# A minibinder against a frog C-type lectin domain

The starting design was a 74-residue minibinder set against the C-type lectin domain of the *Xenopus laevis* homolog of C-type lectin domain family 3 member A. All structures and binding effects described here came from computation, not experiment.

Target: IHKKCYLSFEETKHFHEANEDCIAKGGTLAIPRDSEENNALRDYGKKSLHGSGEFWLGINDMVNEGKFVDVNGVAITYFNWERIPKGGKRKNCALLNQASQGKWVDEVCRSLKKYICE

Starting design: GKVTFTFPIPAEEFERNKGRIIGLALLDDGTQEDFKVSAKNPKADSKDIRITPTPTDKKDKNGRPYYRIEITIN

Backbone model:
Amino acid sequence: IHKKCYLSFEETKHFHEANEDCIAKGGTLAIPRDSEENNALRDYGKKSLHGSGEFWLGINDMVNEGKFVDVNGVAITYFNWERIPKGGKRKNCALLNQASQGKWVDEVCRSLKKYICE
Amino acid sequence: GKVTFTFPIPAEEFERNKGRIIGLALLDDGTQEDFKVSAKNPKADSKDIRITPTPTDKKDKNGRPYYRIEITIN
Repeated sequence: IHKKCYLSFEETKHFHEANEDCIAKGGTLAIPRDSEENNALRDYGKKSLHGSGEFWLGINDMVNEGKFVDVNGVAITYFNWERIPKGGKRKNCALLNQASQGKWVDEVCRSLKKYICE
Repeated sequence: GKVTFTFPIPAEEFERNKGRIIGLALLDDGTQEDFKVSAKNPKADSKDIRITPTPTDKKDKNGRPYYRIEITIN
């Protein structure tokens, strides 16, 4: 069920540009579907992106504030928020945060962050 | 069964990333296997992963070919 490949990129990009780069490479931004995948991404990001930090996940609520979907527009059922997003701050894109041991935080989609493709 | 992850990588991106990109394969049984992606000398950490770089007709902004990198997990 898991059979995936992850590739990390140290160049920082806006959410949309990072996802488009992954698409050009045949994939999308990484989307953790359960805790096992989330932990794998956390650990992989720690060793491959050289240290603590945040990287884009393929998850956003840009279309409907508060309704998070993956980059294919499909509703997700697994969440790992550090704090449930409150909305109203235009933080419509999700990051995996190493400092919180892989919990998710919301962020402005035009922020420049590293990313992982799947 | 096999899983193949295919993506083009421009030569400039390989050079910027020190010529190697470390990837992770997540297998059905929960096993995690690291692999390195290189256009010149592809190498996997295990026999269950094959990495095949093939140049394409597409060029980056400096005229260098994009490479198709196929990653097969057996």

The binder's second strand ran along the target's first, with binder L24 and L26 making backbone hydrogen bonds to target Y6 and K4. Binder F5, F7 and F35 covered the target's C5 and L7 between them. Farther out, binder E13 and D34 formed salt bridges with target K25 and K47.

## 1. L24->P

L24, in the binder's second strand, paired its backbone with target Y6 and packed against target Y6 and Y44. The L24->P variant was expected to show weaker binding than the working design, still the starting sequence. No reliable pose emerged. Proline lacks an amide hydrogen and probably disrupted the strand pairing.

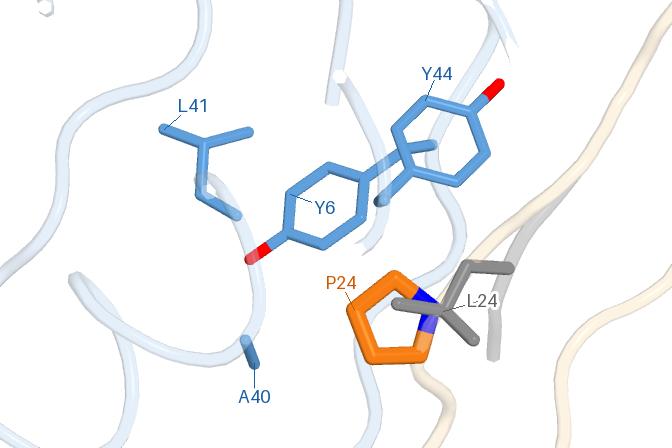
L24->P beside target Y6 and Y44, with the old side chain gray, the new one orange and target residues blue. Each close-up shows one of several predicted models, with close polar atoms joined by dashes; the description keeps to bonds found in a majority of the models.

## 2. F5->V

F5, in the binder's first strand, rested on target C5, L7 and E118. The binder bearing F5->V was predicted to engage the target less tightly than the working design, and it could not be placed with confidence. Valine may have been too short to offer anything in exchange for the ring's contacts.

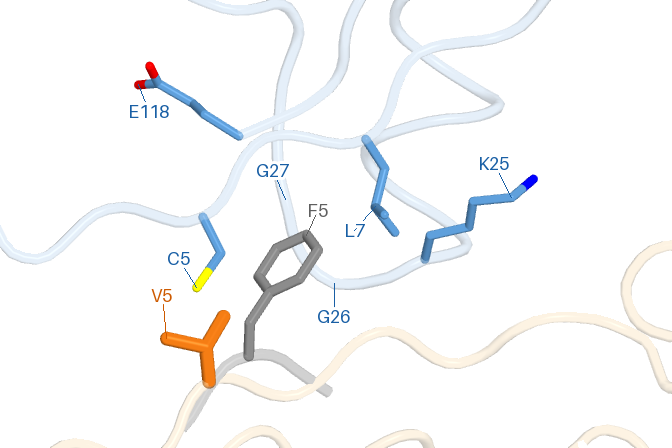
F5->V among target C5, L7 and E118.

## 3. E13->F + I73->A

In the binder's helix, E13 touched target F9 and bridged to K25, close to the like-charged D21. Binder I73, in the last strand, lay on target C5. The modelled interaction lost strength against the working design. The pose was uncertain, and neither edit could be blamed separately.

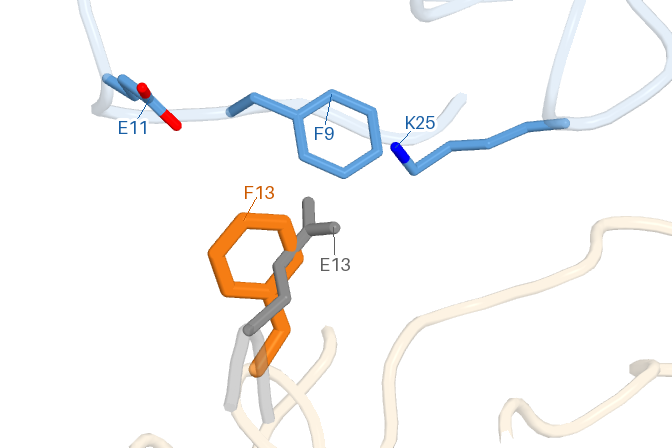
E13->F near target F9, E11 and K25.

## 4. I22->P

Binder I22, in the second strand, hydrogen-bonded through its backbone to target Y44. With I22->P included, the binder was predicted to outbind the working design, and the edit was kept. P22 retained that bond, added a backbone bond to target S8 and touched S48, while binder I21 reached target F9. The ring may have set the backbone in a shape suited to this end of the pairing.

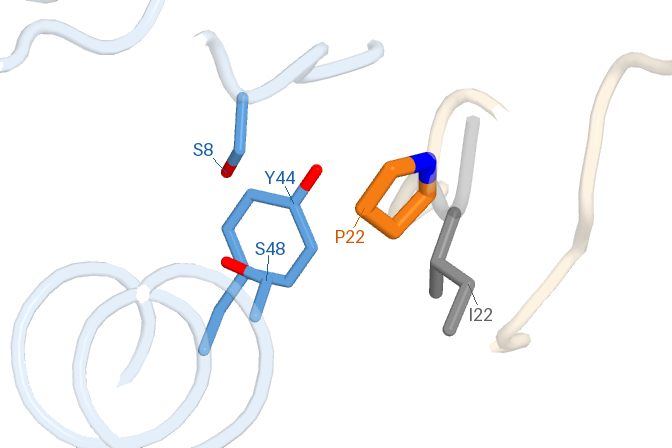
I22->P beside target S8, Y44 and S48.

## 5. F7->L

Binder F7, in the first strand, now lay against target C5 and L7. For the F7->L variant, predicted binding deteriorated. The leucine touched target L7 and K25, but binder E13 lost its salt bridge to K25. The smaller side chain probably filled this nonpolar patch less well.

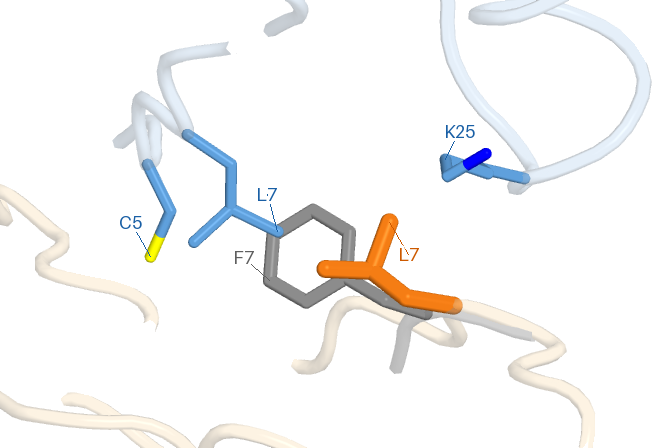
F7->L near target C5, L7 and K25.

## 6. F5->K

Binder F5 by then contacted target K3, K4 and C5. The F5->K variant was expected to bind more strongly than the working design, and replaced it. The lysine hydrogen-bonded to the backbone of target G26, and binder F7 settled against target K25. The position evidently did not need a ring: lysine could reach a polar partner that valine could not.

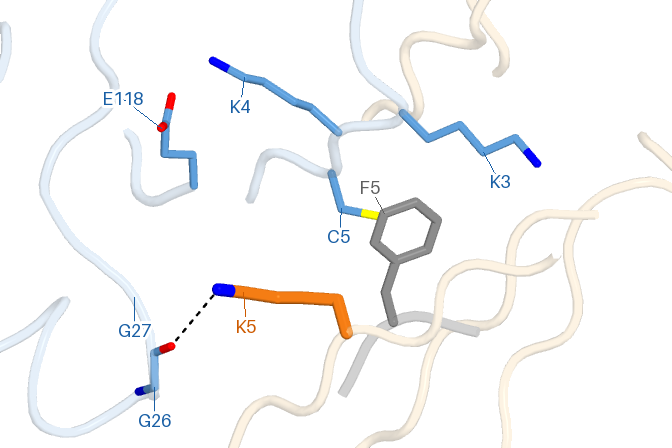
F5->K near target K3, C5, G26 and E118.

## 7. P8->T

P8, in the binder's first strand, leaned on target K25. The binder bearing P8->T engaged the target far more tightly in the prediction, and the edit was carried forward. T8 made a backbone-to-backbone hydrogen bond with K25, while binder F7 traded target C5 for E118. Removing proline freed an amide hydrogen, the likely source of the new bond.

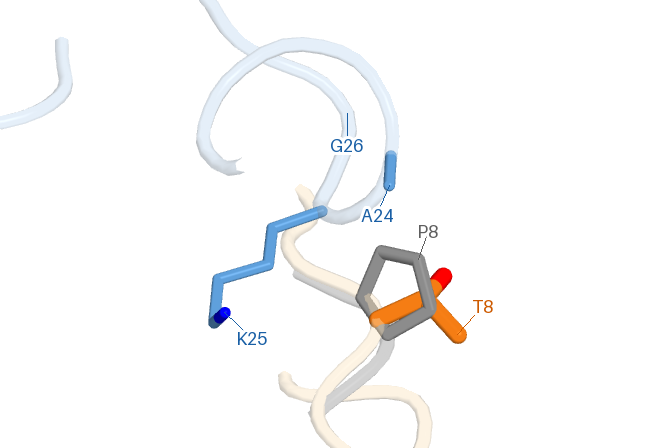
P8->T beside target A24, K25 and G26.

## 8. E13->K

Binder E13 packed on target F9 and K25 and formed a salt bridge with the latter. The computed interaction kept roughly the strength of the working design, so E13 stayed. The lysine bridged to target E11 instead, although it sat near the positive K25. With both charges on offer nearby, one pairing apparently substituted for the other.

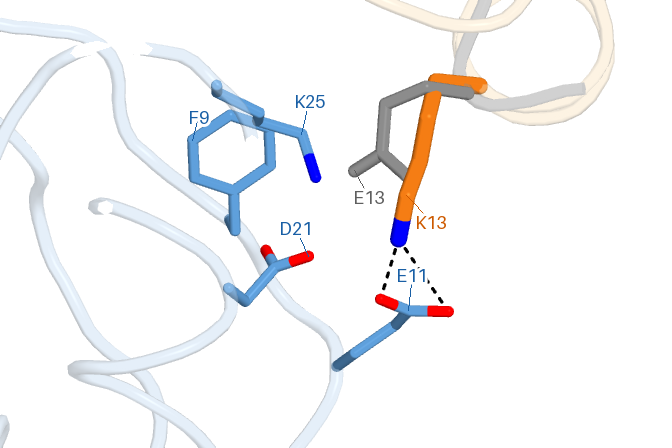
E13->K among target E11, D21 and K25.

## 9. L26->D

Binder L26, in the second strand, paired with the backbone of target K4 and packed on H2, E37 and A40. With L26->D included, the binder was predicted to underperform the working design by a wide margin. No dependable pose was found. Aspartate would have removed nonpolar packing and put a negative charge near target E37.

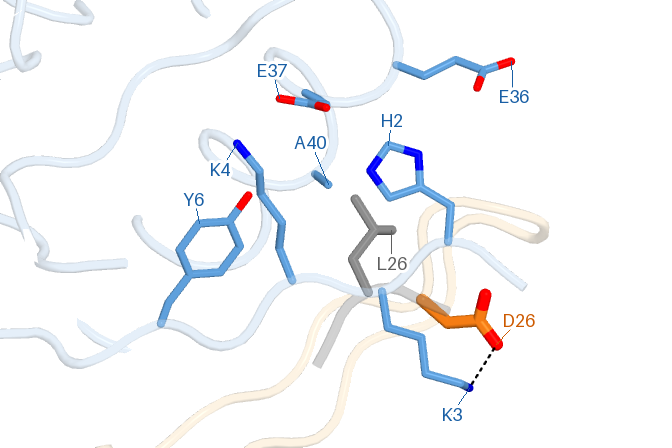
L26->D near target H2, K4, E37 and A40.

## 10. F7->T

The ring of binder F7 spanned target L7, K25 and E118. For the F7->T variant, modelled binding deteriorated sharply. Threonine still touched target L7 and hydrogen-bonded to the backbone of K25, but binder K5 lost its bond to target G26, and binder F35 left target C5. As with leucine, lost bulk seemed to matter, and a new hydrogen bond did not repay it.

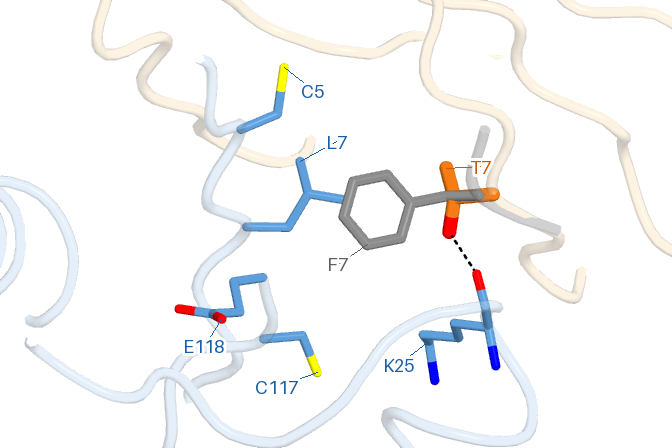
F7->T near target L7, K25 and E118.

## 11. N74->Q

The binder's last residue, N74, hydrogen-bonded through its backbone to target K3. The N74->Q variant was expected to bind on par with the working design and was not adopted. Glutamine kept the bond, which presumably did not depend on the side chain. Binder D28 lost its salt bridge to K3 at no evident cost.

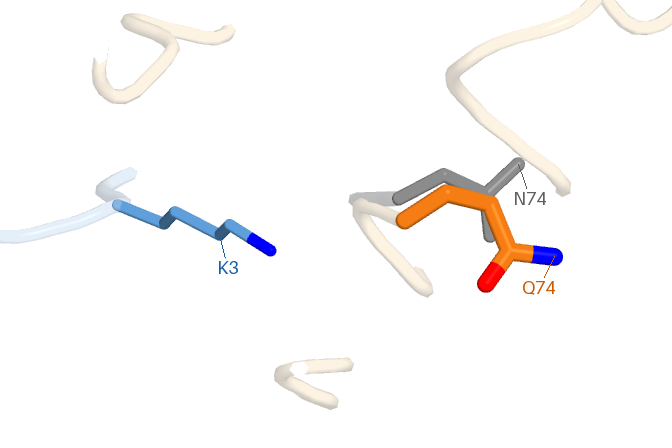
N74->Q beside target K3.

## 12. K2->H

K2, at the binder's other end, only grazed target K3. The binder bearing K2->H was predicted to engage the target about as tightly as the working design, which stood. Histidine made no lasting contact, and binder D28 and N74 lost their polar links to K3. These peripheral bonds appeared to contribute little.

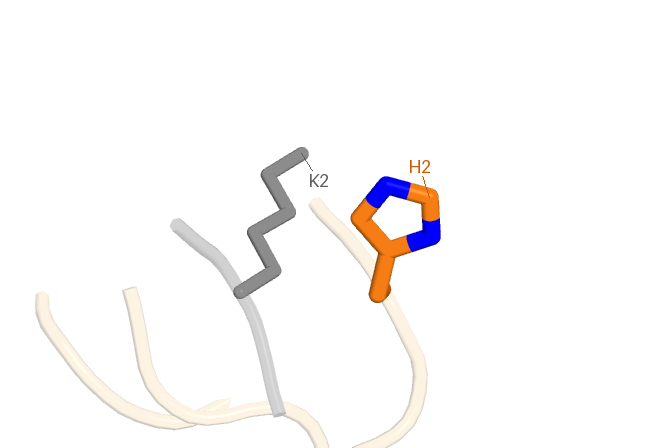
K2->H with the old binder laid onto the new pose, and no target residue close enough to draw.

## 13. L27->G

Binder L27, in the second strand, merely brushed target H2. The modelled interaction of the L27->G variant lost much of the working design's strength. Glycine brushed H2 too, so local contacts did not explain the result. Elsewhere, binder R16, I21 and F35 lost touch with target E11, F9 and C5, respectively. A flexible glycine may have loosened the strand or the fold behind it.

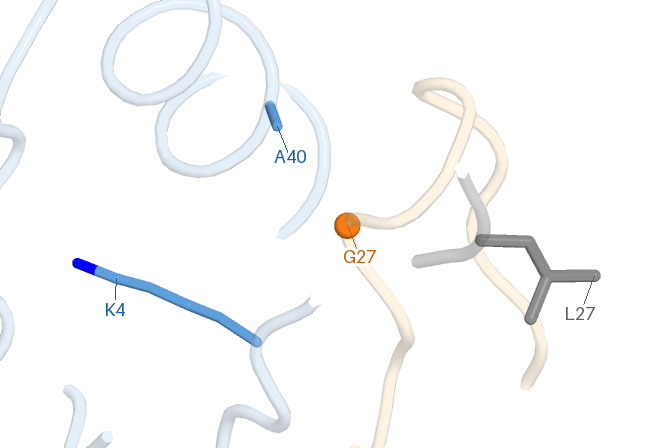
L27->G near target K4 and A40, with the old binder laid onto the new pose.

## 14. P22->H

Binder P22 hydrogen-bonded to target S8 and Y44 and touched S48. With P22->H included, the binder was expected to track the working design closely, and proline remained. Histidine lost the S8 bond but kept the one to Y44, and it packed on target Y44, K47 and S48. Broader contact with the helix probably offset the loss.

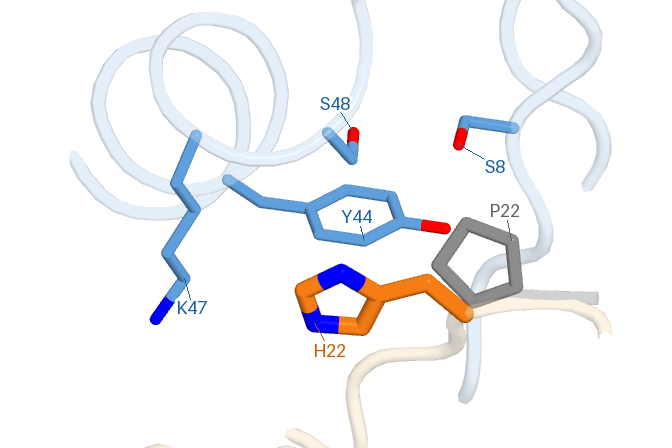
P22->H among target S8, Y44, K47 and S48.

## 15. L26->W

Binder L26 still sat against target H2, E37 and A40, its backbone paired with K4. For the L26->W variant, predicted binding deteriorated severely, and no trustworthy pose resulted. Tryptophan was probably too large for the space between the target's strand and helix.

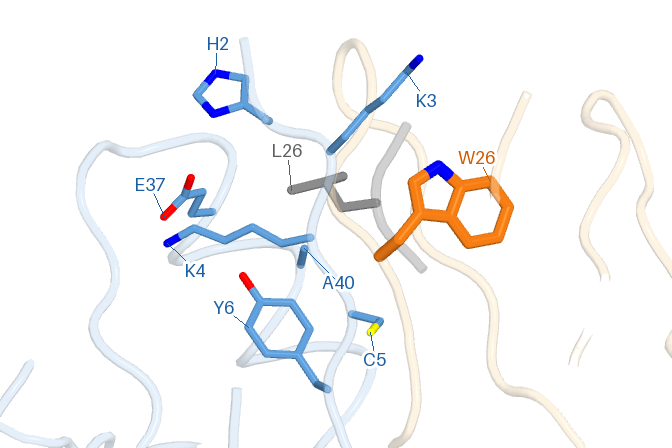
L26->W near target H2, K4, E37 and A40, with the variant laid onto the earlier design's pose.

## 16. T8->R

Binder T8 held target K25 through a backbone hydrogen bond. The T8->R variant was expected to show binding level with the working design and was set aside. Arginine made the same bond, which suggested that the earlier gain came from replacing proline more than from threonine's own side chain.

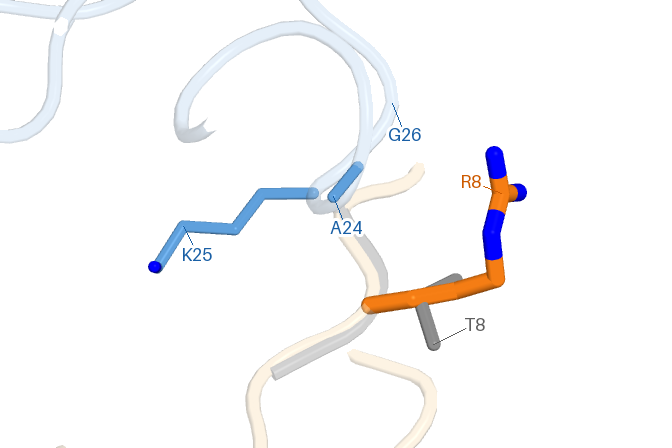
T8->R beside target A24, K25 and G26.

## 17. N17->Q + L26->I

N17, in the binder's helix, had no persistent target contact, while binder L26 paired with target K4 and packed on H2, E37 and A40. The binder bearing both edits was predicted to engage the target more tightly, and it became the working design. Q17 lightly touched target S8, F9 and E10. I26 kept the K4 pairing but packed on target Y6 instead, and binder V37 reached target L7. Isoleucine's preference for strands may have helped, though neither edit was tested alone.

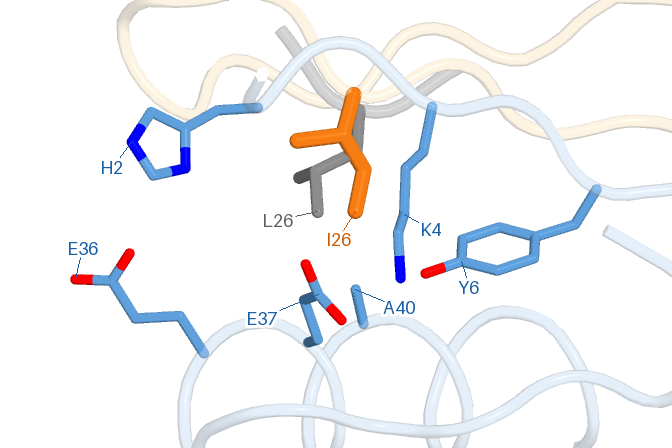
L26->I near target K4, Y6, E37 and A40.

## 18. D28->Y

D28, in a binder loop, packed on target K3 and formed a salt bridge with it. The computed interaction of the D28->Y variant fell far below the working design's. Tyrosine kept the packing but not the bridge, which had been lost harmlessly in trials 11 and 12. A wider shift therefore seemed likelier: binder F7 and E13 stopped packing on target K25, and binder R16 lost its bridge to target E11.

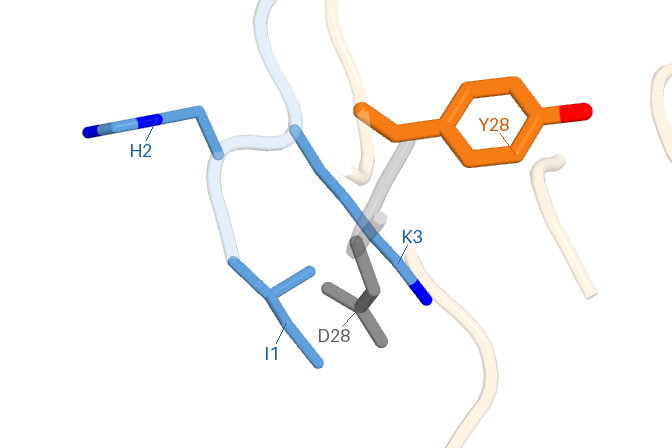
D28->Y beside target I1, H2 and K3.

## The final design

The best design was that of trial 17, carrying F5->K + P8->T + N17->Q + I22->P + L26->I. It had a confidently modelled interface and was predicted to bind far better than the start.

Final design: GKVTKTFTIPAEEFERQKGRIPGLAILDDGTQEDFKVSAKNPKADSKDIRITPTPTDKKDKNGRPYYRIEITIN

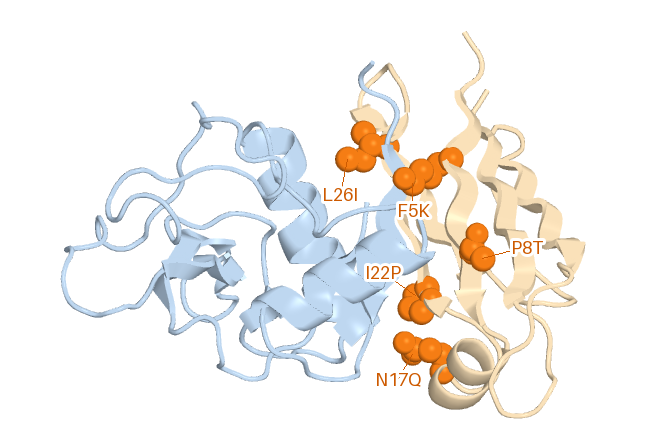
The final complex, with the target pale blue, the binder pale orange and the side chains that differ from the start as orange spheres.

## What this target wants

The predictions favored a binder strand paired with target K4, Y6 and S8 through binder positions 26, 24 and 22. They favored leucine at 24, a medium-sized aliphatic residue at 26, and proline or histidine at 22.

Around target C5, L7, K25 and G26, they favored phenylalanine at binder position 7, a free backbone amide at 8, and lysine at 5 to reach the target's backbone. Position 13 accepted either charge, and the terminal positions 2 and 74 tolerated the edits tried.

The predictions disfavored proline at binder positions 8 and 24, valine at 5, smaller side chains at 7, aspartate or tryptophan at 26, glycine at 27 and tyrosine at 28.